# Antibody design against Phytophthora protein aardvark

Target, protein aardvark from Phytophthora (possibly a single domain): MTETNRQRILDANGIDAVLSAMQAFPQHSGVQKRSCWALLTLAGSDLMCDNIAMRGGLGAIIAAMLNCPADEHVQHYGSWALVNLLSGTERLQNFARREGVQEIAQAAHACFPEHEGIQEKTLEILRLLG

Starting antibody Fv, with heavy (H:) and light (L:) chains each numbered sequentially: VH: QVQLQESGPGLVAPSQSLSITCTVSGFSSIVSSDNWVRQPPGKGLEWLGMIVALNITFYNSALKSRLSISKDNSKSQVFLKMNSLHTDDTARYYCARRESRSLQYWGQGTTLTVSS VL: DIVLTQSPASLSASVGETVTITCRASGNIDSYLAWYQQKQGKSPQLLVYSASKLADGVPSRFSGSGSGTQYSLKINSLQPEDFGSYYCQHRFGPPSTFGGGTKLEIK

The two are predicted to dock like this:
């Protein structure tokens, strides 16, 4: 087993721990915002984005944004993580269209008109999914 | 240009329910929010709530147990319902559509009087 | 909910004077503040957004400033059409609130 394979196992455990916390506390905005931040920071390479997506990360971020629609950090970090996950593959984009991510981005955009980061990332999602 | 028109019952008895319709005409952005605001006679503006995509709604915390906002995109209409009316709910009721931080449209408002 | 406290509640001034209206937030709102003008019998009109940016068509004699919890609207060289009521509103995410208003009357 190479060092690269060991790192993939360790990263998967970290991703699973984050996703488990999100599932356990779906209405807890503090857990959801820190979890979206963690997934965003992990979404720095195509390999890690594939890992997050494979383990159900897209669905977890969607749920976080739907459960915490008034939380600025959940909407900002969630939309940013979605941009990173969706930038690489049409398959994930098609899944996101079916799961209502366009409407989630529309809602976040409308709720936080003054937030530059949310405005930018939600418009980028709409471009990617258009 | 976007235009908004409120229509409502005008006069309602206490303990009854209010239903006001906001009809939106003209082309508008898909990222807009629709807001309800009221103003009692001689008093200030009070934000009541808003609706965005996926029918996600937010309400004034003091009033939320009595408020319901919904929309019908096929008719370009936004609805405000308020239950258990009091005479203190007498006000002019506005709908407003915000399309961006710098762009919004207001209706003329409709007056509700709550009186026996 | 964030409470906005406007002062003064009313103000009398003459044409040509400069006036300042303040809005204090009960918590940080990151300059996500709008100012509205409402003339008697009319709907509110947006004057300022993002604490300091003028809406289209608003004369440059209006200016907004502030950050954190303290905000101001200044009207230089008051004109007859500036008399009316002024409201602040935060946009620091929903739910939103308005300030109590400031009535600006001609002296």
């Amino acid at each position: 087993m190479t060092e690269t394979n060991r790192q993939r196992i360790l990263d998967a455990n970290g991703i699973d721990a984050v996703l488990s916390a999100m599932q356990a506390f779906p209405q807890h905005s503090g857990v959801q915002k820190r979890s979206c931040w963690a997934l965003l920071t992990l979404a720095g390479s195509d390999l890690m984005c594939d890992n997050i997506a494979m383990r159900g990360g897209l669905g977890a971020i969607i749920a976080a944004m739907l459960n915490c629609p008034a939380d600025e950090h959940v909407q900002h970090y969630g939309s940013w993580a979605l941009v990173n996950l969706l930038s690489g593959t049409e398959r994930l984009q098609n899944f996101a269209r079916r799961e209502g991510v366009q409407e989630i981005a529309q809602a976040a955009h409308a709720c936080f008109p003054e937030h530059e980061g949310i405005q930018e990332k939600t418009l980028e999602i709409l471009r990617l999914l258009g | 240009q976007v235009q908004l028109q409120e229509s409502g019952p005008g006069l309602v008895a206490p303990s009854q329910s209010l239903s006001i319709t906001c009809t939106v005409s003209g082309f508008s952005s898909i990222v807009s929010s629709d807001n309800w605001v009221r103003q009692p006679p001689g008093k200030g503006l009070e934000w009541l709530g808003m609706i965005v995509a996926l029918n996600i709604t937010f309400y004034n915390s003091a009033l939320k147990s009595r408020l319901s906002i919904s929309k019908d995109n096929s008719k370009s209409q936004v609805f405000l319902k308020m239950n258990s009316l009091h005479t203190d709910d007498t006000a002019r009721y506005y709908c407003a559509r915000r399309e961006s931080r710098s762009l919004q449209y207001w209706g003329q408002g409709t007056t509700l009087t709550v009186s026996s | 909910d964030i409470v906005l406290t406007q002062s003064p509640a009313s103000l009398s001034a003459s044409v040509g004077e400069t006036v300042t209206i303040t809005c204090r937030a009960s918590g940080n709102i990151d300059s996500y503040l709008a100012w509205y003008q409402q003339k008697q019998g009319k709907s509110p009109q947006l004057l300022v957004y993002s604490a300091s940016k003028l809406a289209d068509g608003v004369p440059s004699r209006f200016s907004g400033s502030g950050s954190g919890t303290q905000y101001s609207l200044k009207i230089n060289s008051l004109q007859p059409e500036d008399f009316g009521s002024y409201y602040c509103q935060h946009r620091f995410g929903p739910p939103s609130t308005f300030g109590g208003g400031t009535k600006l009357e001609i002296k």

All structures and outcomes here come from computed predictions, not from measurements.

## H:Ser33 to Asp, H:Phe58 to Tyr, L:Arg91 to Val

Problem: How do these replacements in CDR-H1, H2 and L3 compare with the starting design, our first baseline?

Solution: The variant is predicted to be very damaging and has no reliable pose. In the baseline, H:Ser33 grazes target Ala110 (target residues carry no prefix), H:Phe58 rests on Pro69, Ala70 and Cys111, and L:Arg91 forms a salt bridge with Glu114. Valine cannot keep that bridge, while Asp and Tyr bring polar groups toward nonpolar surface. Any of these could contribute.

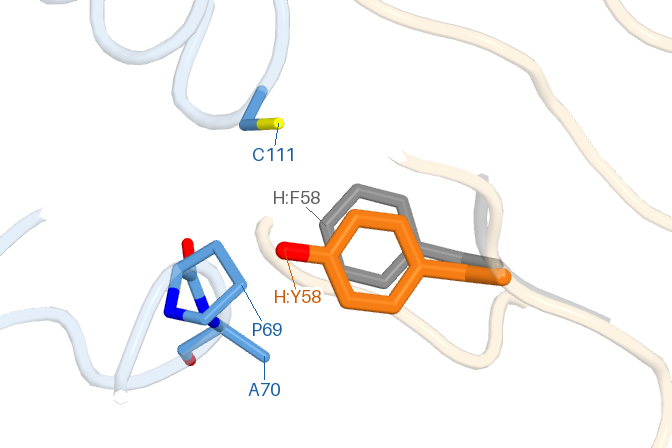
H:Phe58 to Tyr is overlaid on the baseline pose near Pro69, Ala70 and Cys111, with the old side chain gray, the new one orange and target residues blue. Throughout, dashed lines are the polar contacts of just the one model drawn; a bond that most other predictions lack is treated as absent in the text.

## H:Val52 to Phe, H:Ala53 to Leu, L:Tyr32 to Lys

Problem: What follows from enlarging two CDR-H2 residues and adding a charge to CDR-L1?

Solution: The variant falls far behind in the prediction, and its placement is uncertain. H:Val52 and H:Ala53 lie against the target helix running from Glu103 to Cys111, where larger side chains may not fit. Lysine also removes the ring that meets Glu114 and His115.

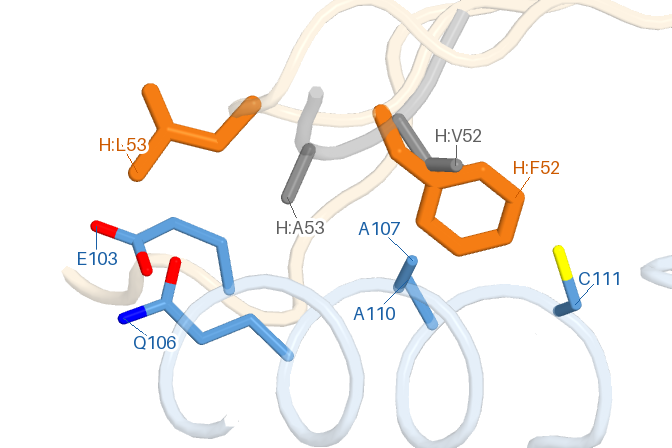
H:Val52 to Phe and H:Ala53 to Leu are overlaid on the baseline pose beside Glu103, Gln106, Ala107, Ala110 and Cys111.

## H:Arg98 to Gly, L:Pro94 to Asn

Problem: How does the design respond to a replacement in each CDR3 loop?

Solution: This pair is expected to hurt badly, and no dependable complex emerges. H:Arg98 hydrogen-bonds to the Ala110 backbone and leans on Pro113, while L:Pro94 touches Cys111. Glycine removes the arginine side chain and asparagine replaces a rigid, nonpolar ring, so both loops may lose contacts and shape.

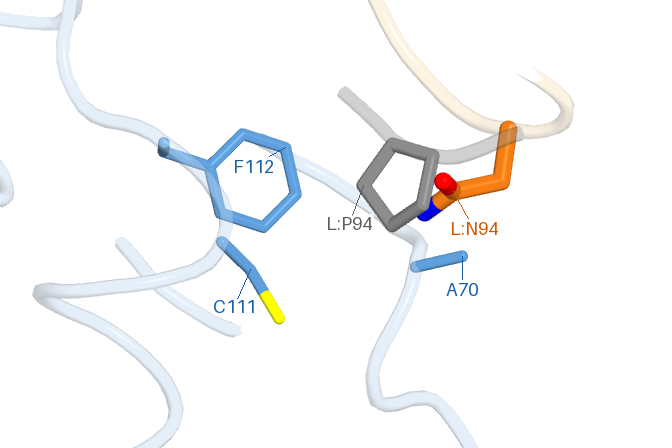
L:Pro94 to Asn is overlaid on the baseline pose near Ala70, Cys111 and Phe112.

## H:Arg98 to Tyr, H:Arg101 to Gly, L:Ser50 to Asp

Problem: What happens when CDR-H3 gives up two arginines and CDR-L2 gains an acid?

Solution: The predicted damage is large, leaving the pose unresolved. The replacements remove the arginine bonded to the Ala110 backbone and the one paired with Glu116. L:Ser50 hydrogen-bonds to Glu114, which would probably repel an aspartate.

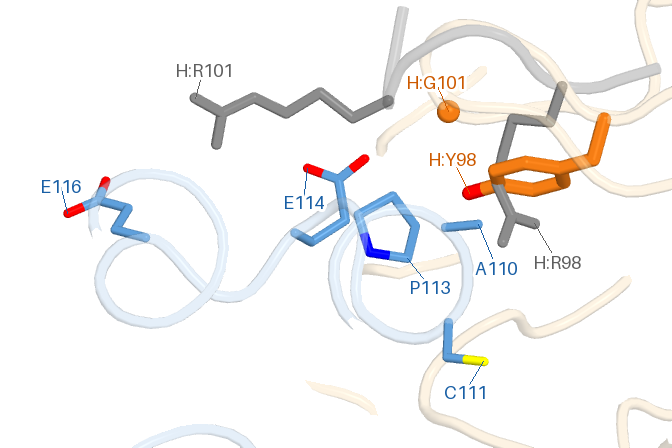
H:Arg98 to Tyr and H:Arg101 to Gly appear with Ala110, Cys111, Pro113, Glu114 and Glu116.

## H:Val31 to Ile, L:Tyr32 to Arg, L:Arg91 to Tyr

Problem: Does it matter if arginine and tyrosine trade places while CDR-H1 gains a methyl group?

Solution: The variant comes out far behind in the prediction. L:Arg32 hydrogen-bonds to the Glu114 backbone and L:Tyr91 also bonds to Glu114, but the salt bridge from L:91 disappears. H:Ile31 keeps His109 and loses Gln106. Elsewhere, L:Pro94 gains Ala70, but H:Ile30 leaves Gln106 and H:Arg101 leaves Pro113 and Glu116. The new bonds apparently cannot offset these scattered losses.

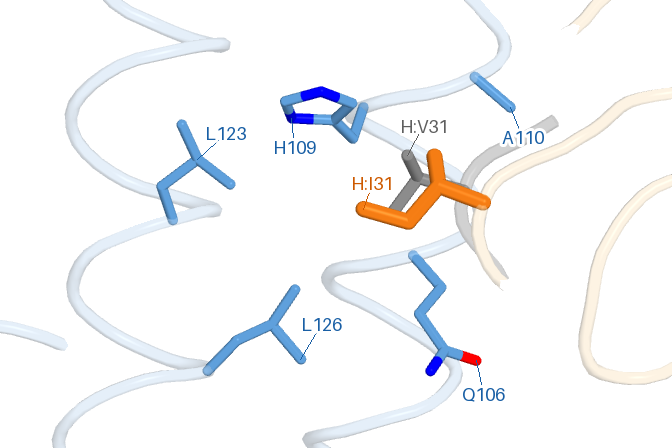
H:Val31 to Ile appears with Gln106, His109, Ala110, Leu123 and Leu126.

## H:Ala53 to Pro, H:Arg101 to Thr, L:Ser50 to Asp

Problem: How do these replacements in CDR-H2, H3 and L2 fare together?

Solution: They are predicted to be severely damaging, with no trustworthy pose. Proline may distort the loop where H:Ala53 meets Glu103, Gln106 and Ala107. Threonine gives up the Glu116 salt bridge, and aspartate again puts a negative charge near Glu114. Their separate effects are unknown.

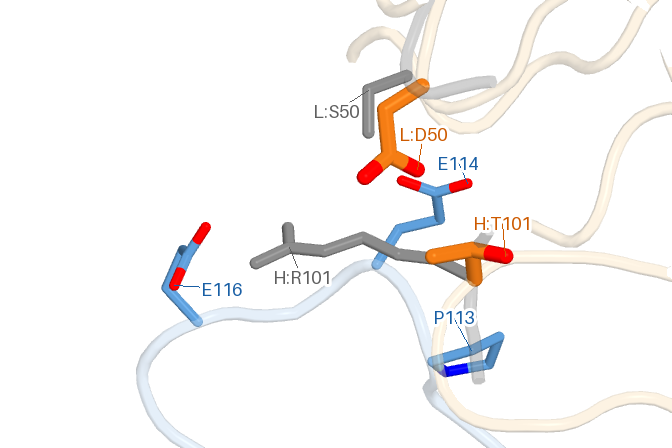
H:Arg101 to Thr and L:Ser50 to Asp are overlaid on the baseline pose near Pro113, Glu114 and Glu116.

## H:Val31 to Ile, H:Ser33 to Gly, L:Pro95 to Phe

Problem: What comes of two CDR-H1 replacements and an aromatic ring in CDR-L3?

Solution: The combination is predicted to be advantageous and becomes the baseline. H:Ile31 holds both Gln106 and His109, and H:Gly33, like serine, only brushes Ala110. Where L:Pro95 had no consistent contact, phenylalanine reaches Ala70, as L:Pro94 now does too. L:Asp30 no longer sits close to the like-charged Glu72, although L:Ser50 loses a hydrogen bond to Glu114.

Added nonpolar contact and less repulsion plausibly explain the gain. H:Ile31 also appeared in a much poorer variant, so it cannot take the credit on this evidence.

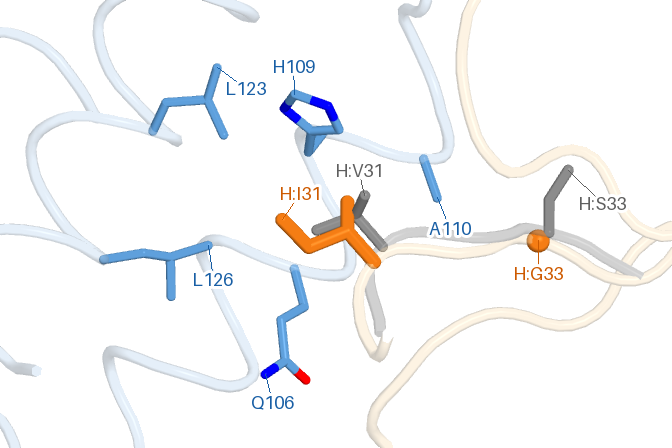
H:Val31 to Ile and H:Ser33 to Gly appear with Gln106, His109, Ala110, Leu123 and Leu126.

## L:Tyr32 to Glu, L:Gly93 to Asn

Problem: How does the new baseline take these replacements in CDR-L1 and L3?

Solution: They are expected to hurt greatly, and the antibody finds no convincing position. Glutamate puts an acid where tyrosine lies against Glu114, inviting repulsion. L:Gly93 skims Cys111 and Phe112, where asparagine may lack room.

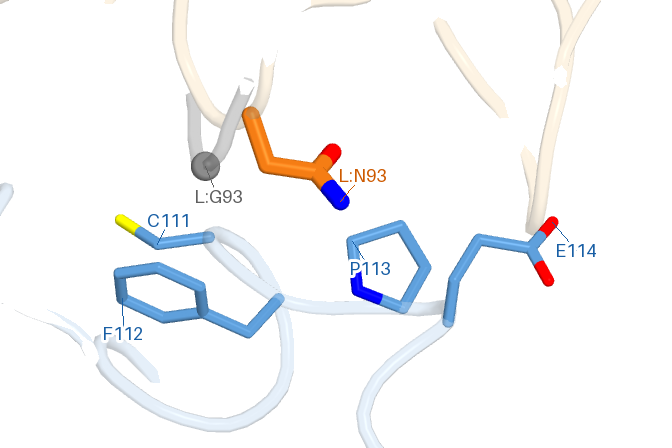
L:Gly93 to Asn appears with Cys111, Phe112, Pro113 and Glu114.

## H:Ile30 to Thr, H:Gly33 to Leu, L:Gly93 to Pro

Problem: What is the effect of replacing an isoleucine and two glycines across CDR-H1 and L3?

Solution: The prediction puts this variant far behind, without a settled pose. Threonine offers less nonpolar surface where H:Ile30 touches Gln106. Leucine could crowd Ala110, and proline restricts the backbone beside Cys111 and Phe112. A glycine's slight contact need not mean there is space to fill.

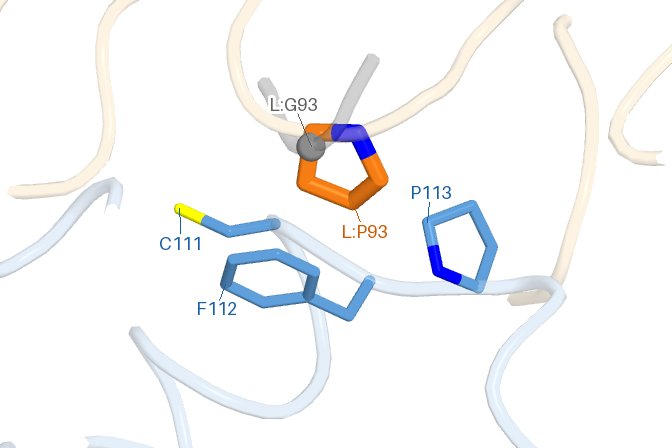
L:Gly93 to Pro is overlaid on the baseline pose near Cys111, Phe112 and Pro113.

## H:Phe58 to Leu, L:Ser50 to Ala, L:Pro94 to Phe

Problem: What if CDR-H2 loses a ring, CDR-L2 loses a hydroxyl and CDR-L3 gains a phenylalanine?

Solution: Heavy damage is predicted, and the docking becomes uncertain. H:Phe58 and L:Pro94 both cover Ala70 and Cys111, so reshaping them together may spoil a shared fit. L:Ser50 has only marginal contact with Glu114 in this baseline, making its part harder to judge.

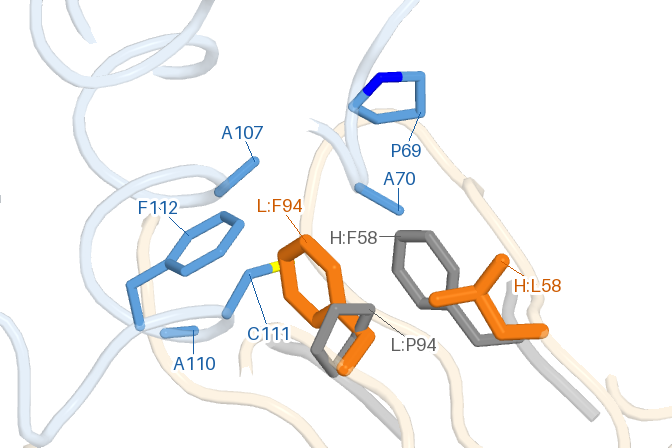
L:Pro94 to Phe and H:Phe58 to Leu are overlaid on the baseline pose near Pro69, Ala70, Ala107, Ala110, Cys111 and Phe112.

## H:Ile31 to Leu, H:Phe58 to Tyr, H:Arg98 to Lys

Problem: How does a conservative replacement in each heavy-chain CDR play out?

Solution: Together they are expected to hurt substantially, yielding no credible pose. Leucine changes the branching against Gln106 and His109, tyrosine adds a hydroxyl near Pro69, Ala70 and Cys111, and lysine lacks arginine's flat guanidinium group beside Pro113. Similar chemistry may not preserve the fit, though the baseline contacts single out no cause.

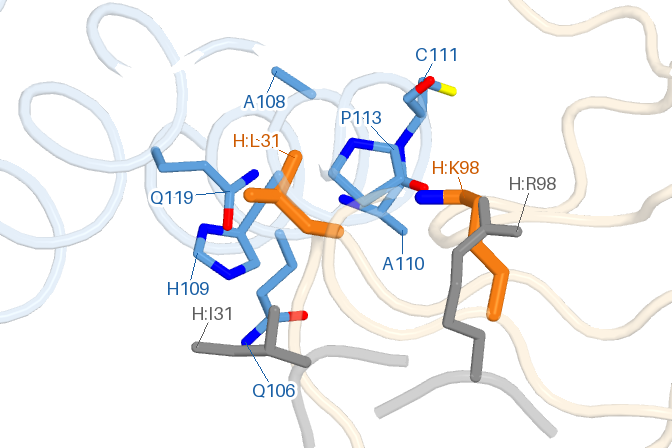
H:Ile31 to Leu and H:Arg98 to Lys are overlaid on the baseline pose near Gln106, His109, Ala110, Cys111 and Pro113.

## L:Ser50 to Arg, L:Arg91 to Lys

Problem: What results from placing arginine in CDR-L2 and lysine in CDR-L3?

Solution: The pair is predicted to be tolerated, scoring about level, and the baseline stays. L:Lys91 rests on Pro113 instead of bridging to Glu114, but H:Arg98 takes up a salt bridge with that glutamate and L:Arg50 makes a backbone hydrogen bond to it. H:Met50 moves from Cys111 to Ala110, and H:Arg101 loses Pro113. Keeping a positive partner for Glu114 may explain the even result.

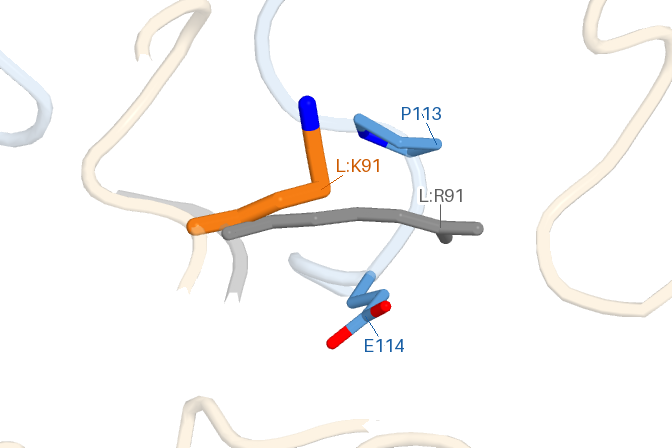
L:Arg91 to Lys appears with Pro113 and Glu114.

## H:Ile31 to Val, H:Ser32 to Arg, H:Val52 to Ile

Problem: How does restoring valine in CDR-H1 work alongside two larger side chains?

Solution: The variant lands far behind in the prediction and cannot be placed reliably. Valine at H:31 supports a pose in the starting design, which points toward the other replacements. H:Ser32 just reaches Ala110, and H:Val52 sits on Ala107, Ala110 and Cys111, so extra bulk at either could push the helix away.

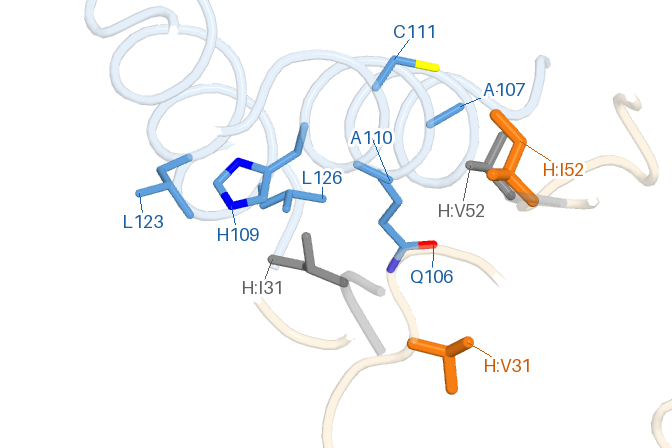
H:Val52 to Ile and H:Ile31 to Val appear with Gln106, Ala107, His109, Ala110, Cys111, Leu123 and Leu126.

## H:Arg101 to Ala, L:Ser31 to Gly

Problem: What follows from trimming side chains in CDR-H3 and L1?

Solution: The pair is expected to help and becomes the baseline. H:Ala101 keeps the Pro113 contact but gives up the Glu116 salt bridge, while L:Ser50 regains its hydrogen bond to Glu114. Neither serine nor glycine at L:31 consistently touches the target. The loops may settle better around Glu114, although the contacts only partly explain the gain. Losing the Glu116 bridge is therefore unlikely to account by itself for the earlier setbacks.

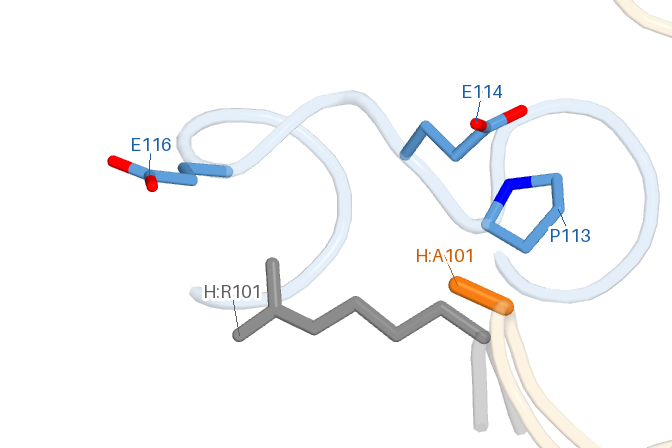
H:Arg101 to Ala appears with Pro113, Glu114 and Glu116.

## L:Tyr32 to Trp, L:Tyr49 to Glu

Problem: How does a larger CDR-L1 ring combine with an acid in the framework?

Solution: The combination is predicted to be strongly damaging, so the baseline stays. L:Trp32 still lies against Glu114, but L:Glu49 loses tyrosine's faint contact with it. The pose shifts, H:Ile31 and H:Ala53 leave Gln106, and L:Ser50 loses its backbone hydrogen bond to Glu114. Added bulk or charge repulsion could drive the movement.

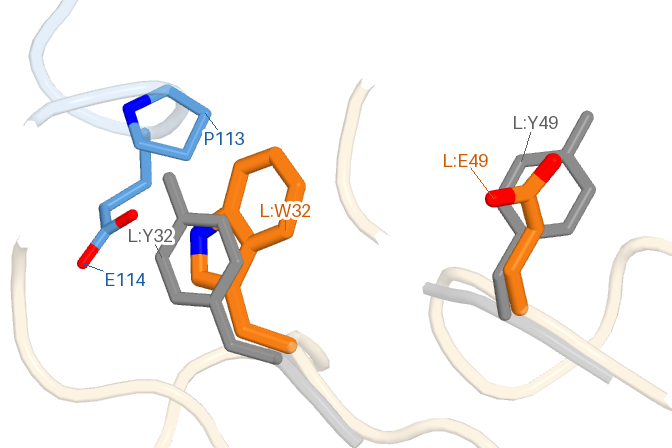
L:Tyr32 to Trp and L:Tyr49 to Glu appear near Pro113 and Glu114, with the old binder overlaid on the new pose.

## The resulting design

The best design carries H:Val31 to Ile, H:Ser33 to Gly, H:Arg101 to Ala, L:Ser31 to Gly and L:Pro95 to Phe. It comes out far ahead of the start in the prediction, with a confidently modelled interface.

Final sequences: VH: QVQLQESGPGLVAPSQSLSITCTVSGFSSIISGDNWVRQPPGKGLEWLGMIVALNITFYNSALKSRLSISKDNSKSQVFLKMNSLHTDDTARYYCARRESASLQYWGQGTTLTVSS VL: DIVLTQSPASLSASVGETVTITCRASGNIDGYLAWYQQKQGKSPQLLVYSASKLADGVPSRFSGSGSGTQYSLKINSLQPEDFGSYYCQHRFGPFSTFGGGTKLEIK

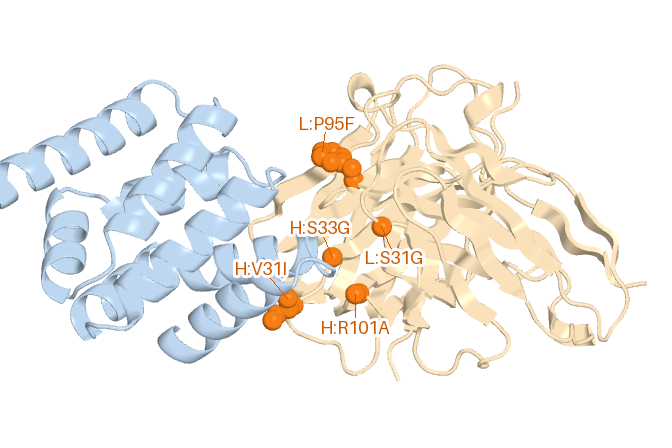
The final complex shows the target in pale blue, the binder in pale orange and side chains that differ from the start as orange spheres.

## What the target wants

Every variant combines replacements, so preferences at single positions remain inferences.

Along the Glu103 to Cys111 helix, the predictions favor compact nonpolar side chains at H:Val52 and H:Ala53, with H:Leu54 against Glu103 and Ile104, and H:Ile31 against Gln106, His109 and Leu126. Positions H:32, H:33 and L:93 appear best kept small.

The patch formed by Pro69, Ala70 and Cys111 favors nonpolar cover from H:Ile56, H:Phe58, L:Pro94 and L:Phe95.

Around Pro113 and Glu114, the predictions favor H:Arg98 bonded to the Ala110 backbone, tyrosine at L:32, a hydrogen-bonding residue at L:50 and a positive partner for Glu114, supplied here by L:Arg91. Alanine suffices at H:101, where the Glu116 salt bridge appears dispensable.

They argue against acids near Glu114, extra bulk against Ala107 and Ala110, and reshaping H:Phe58 or H:Arg98, even conservatively.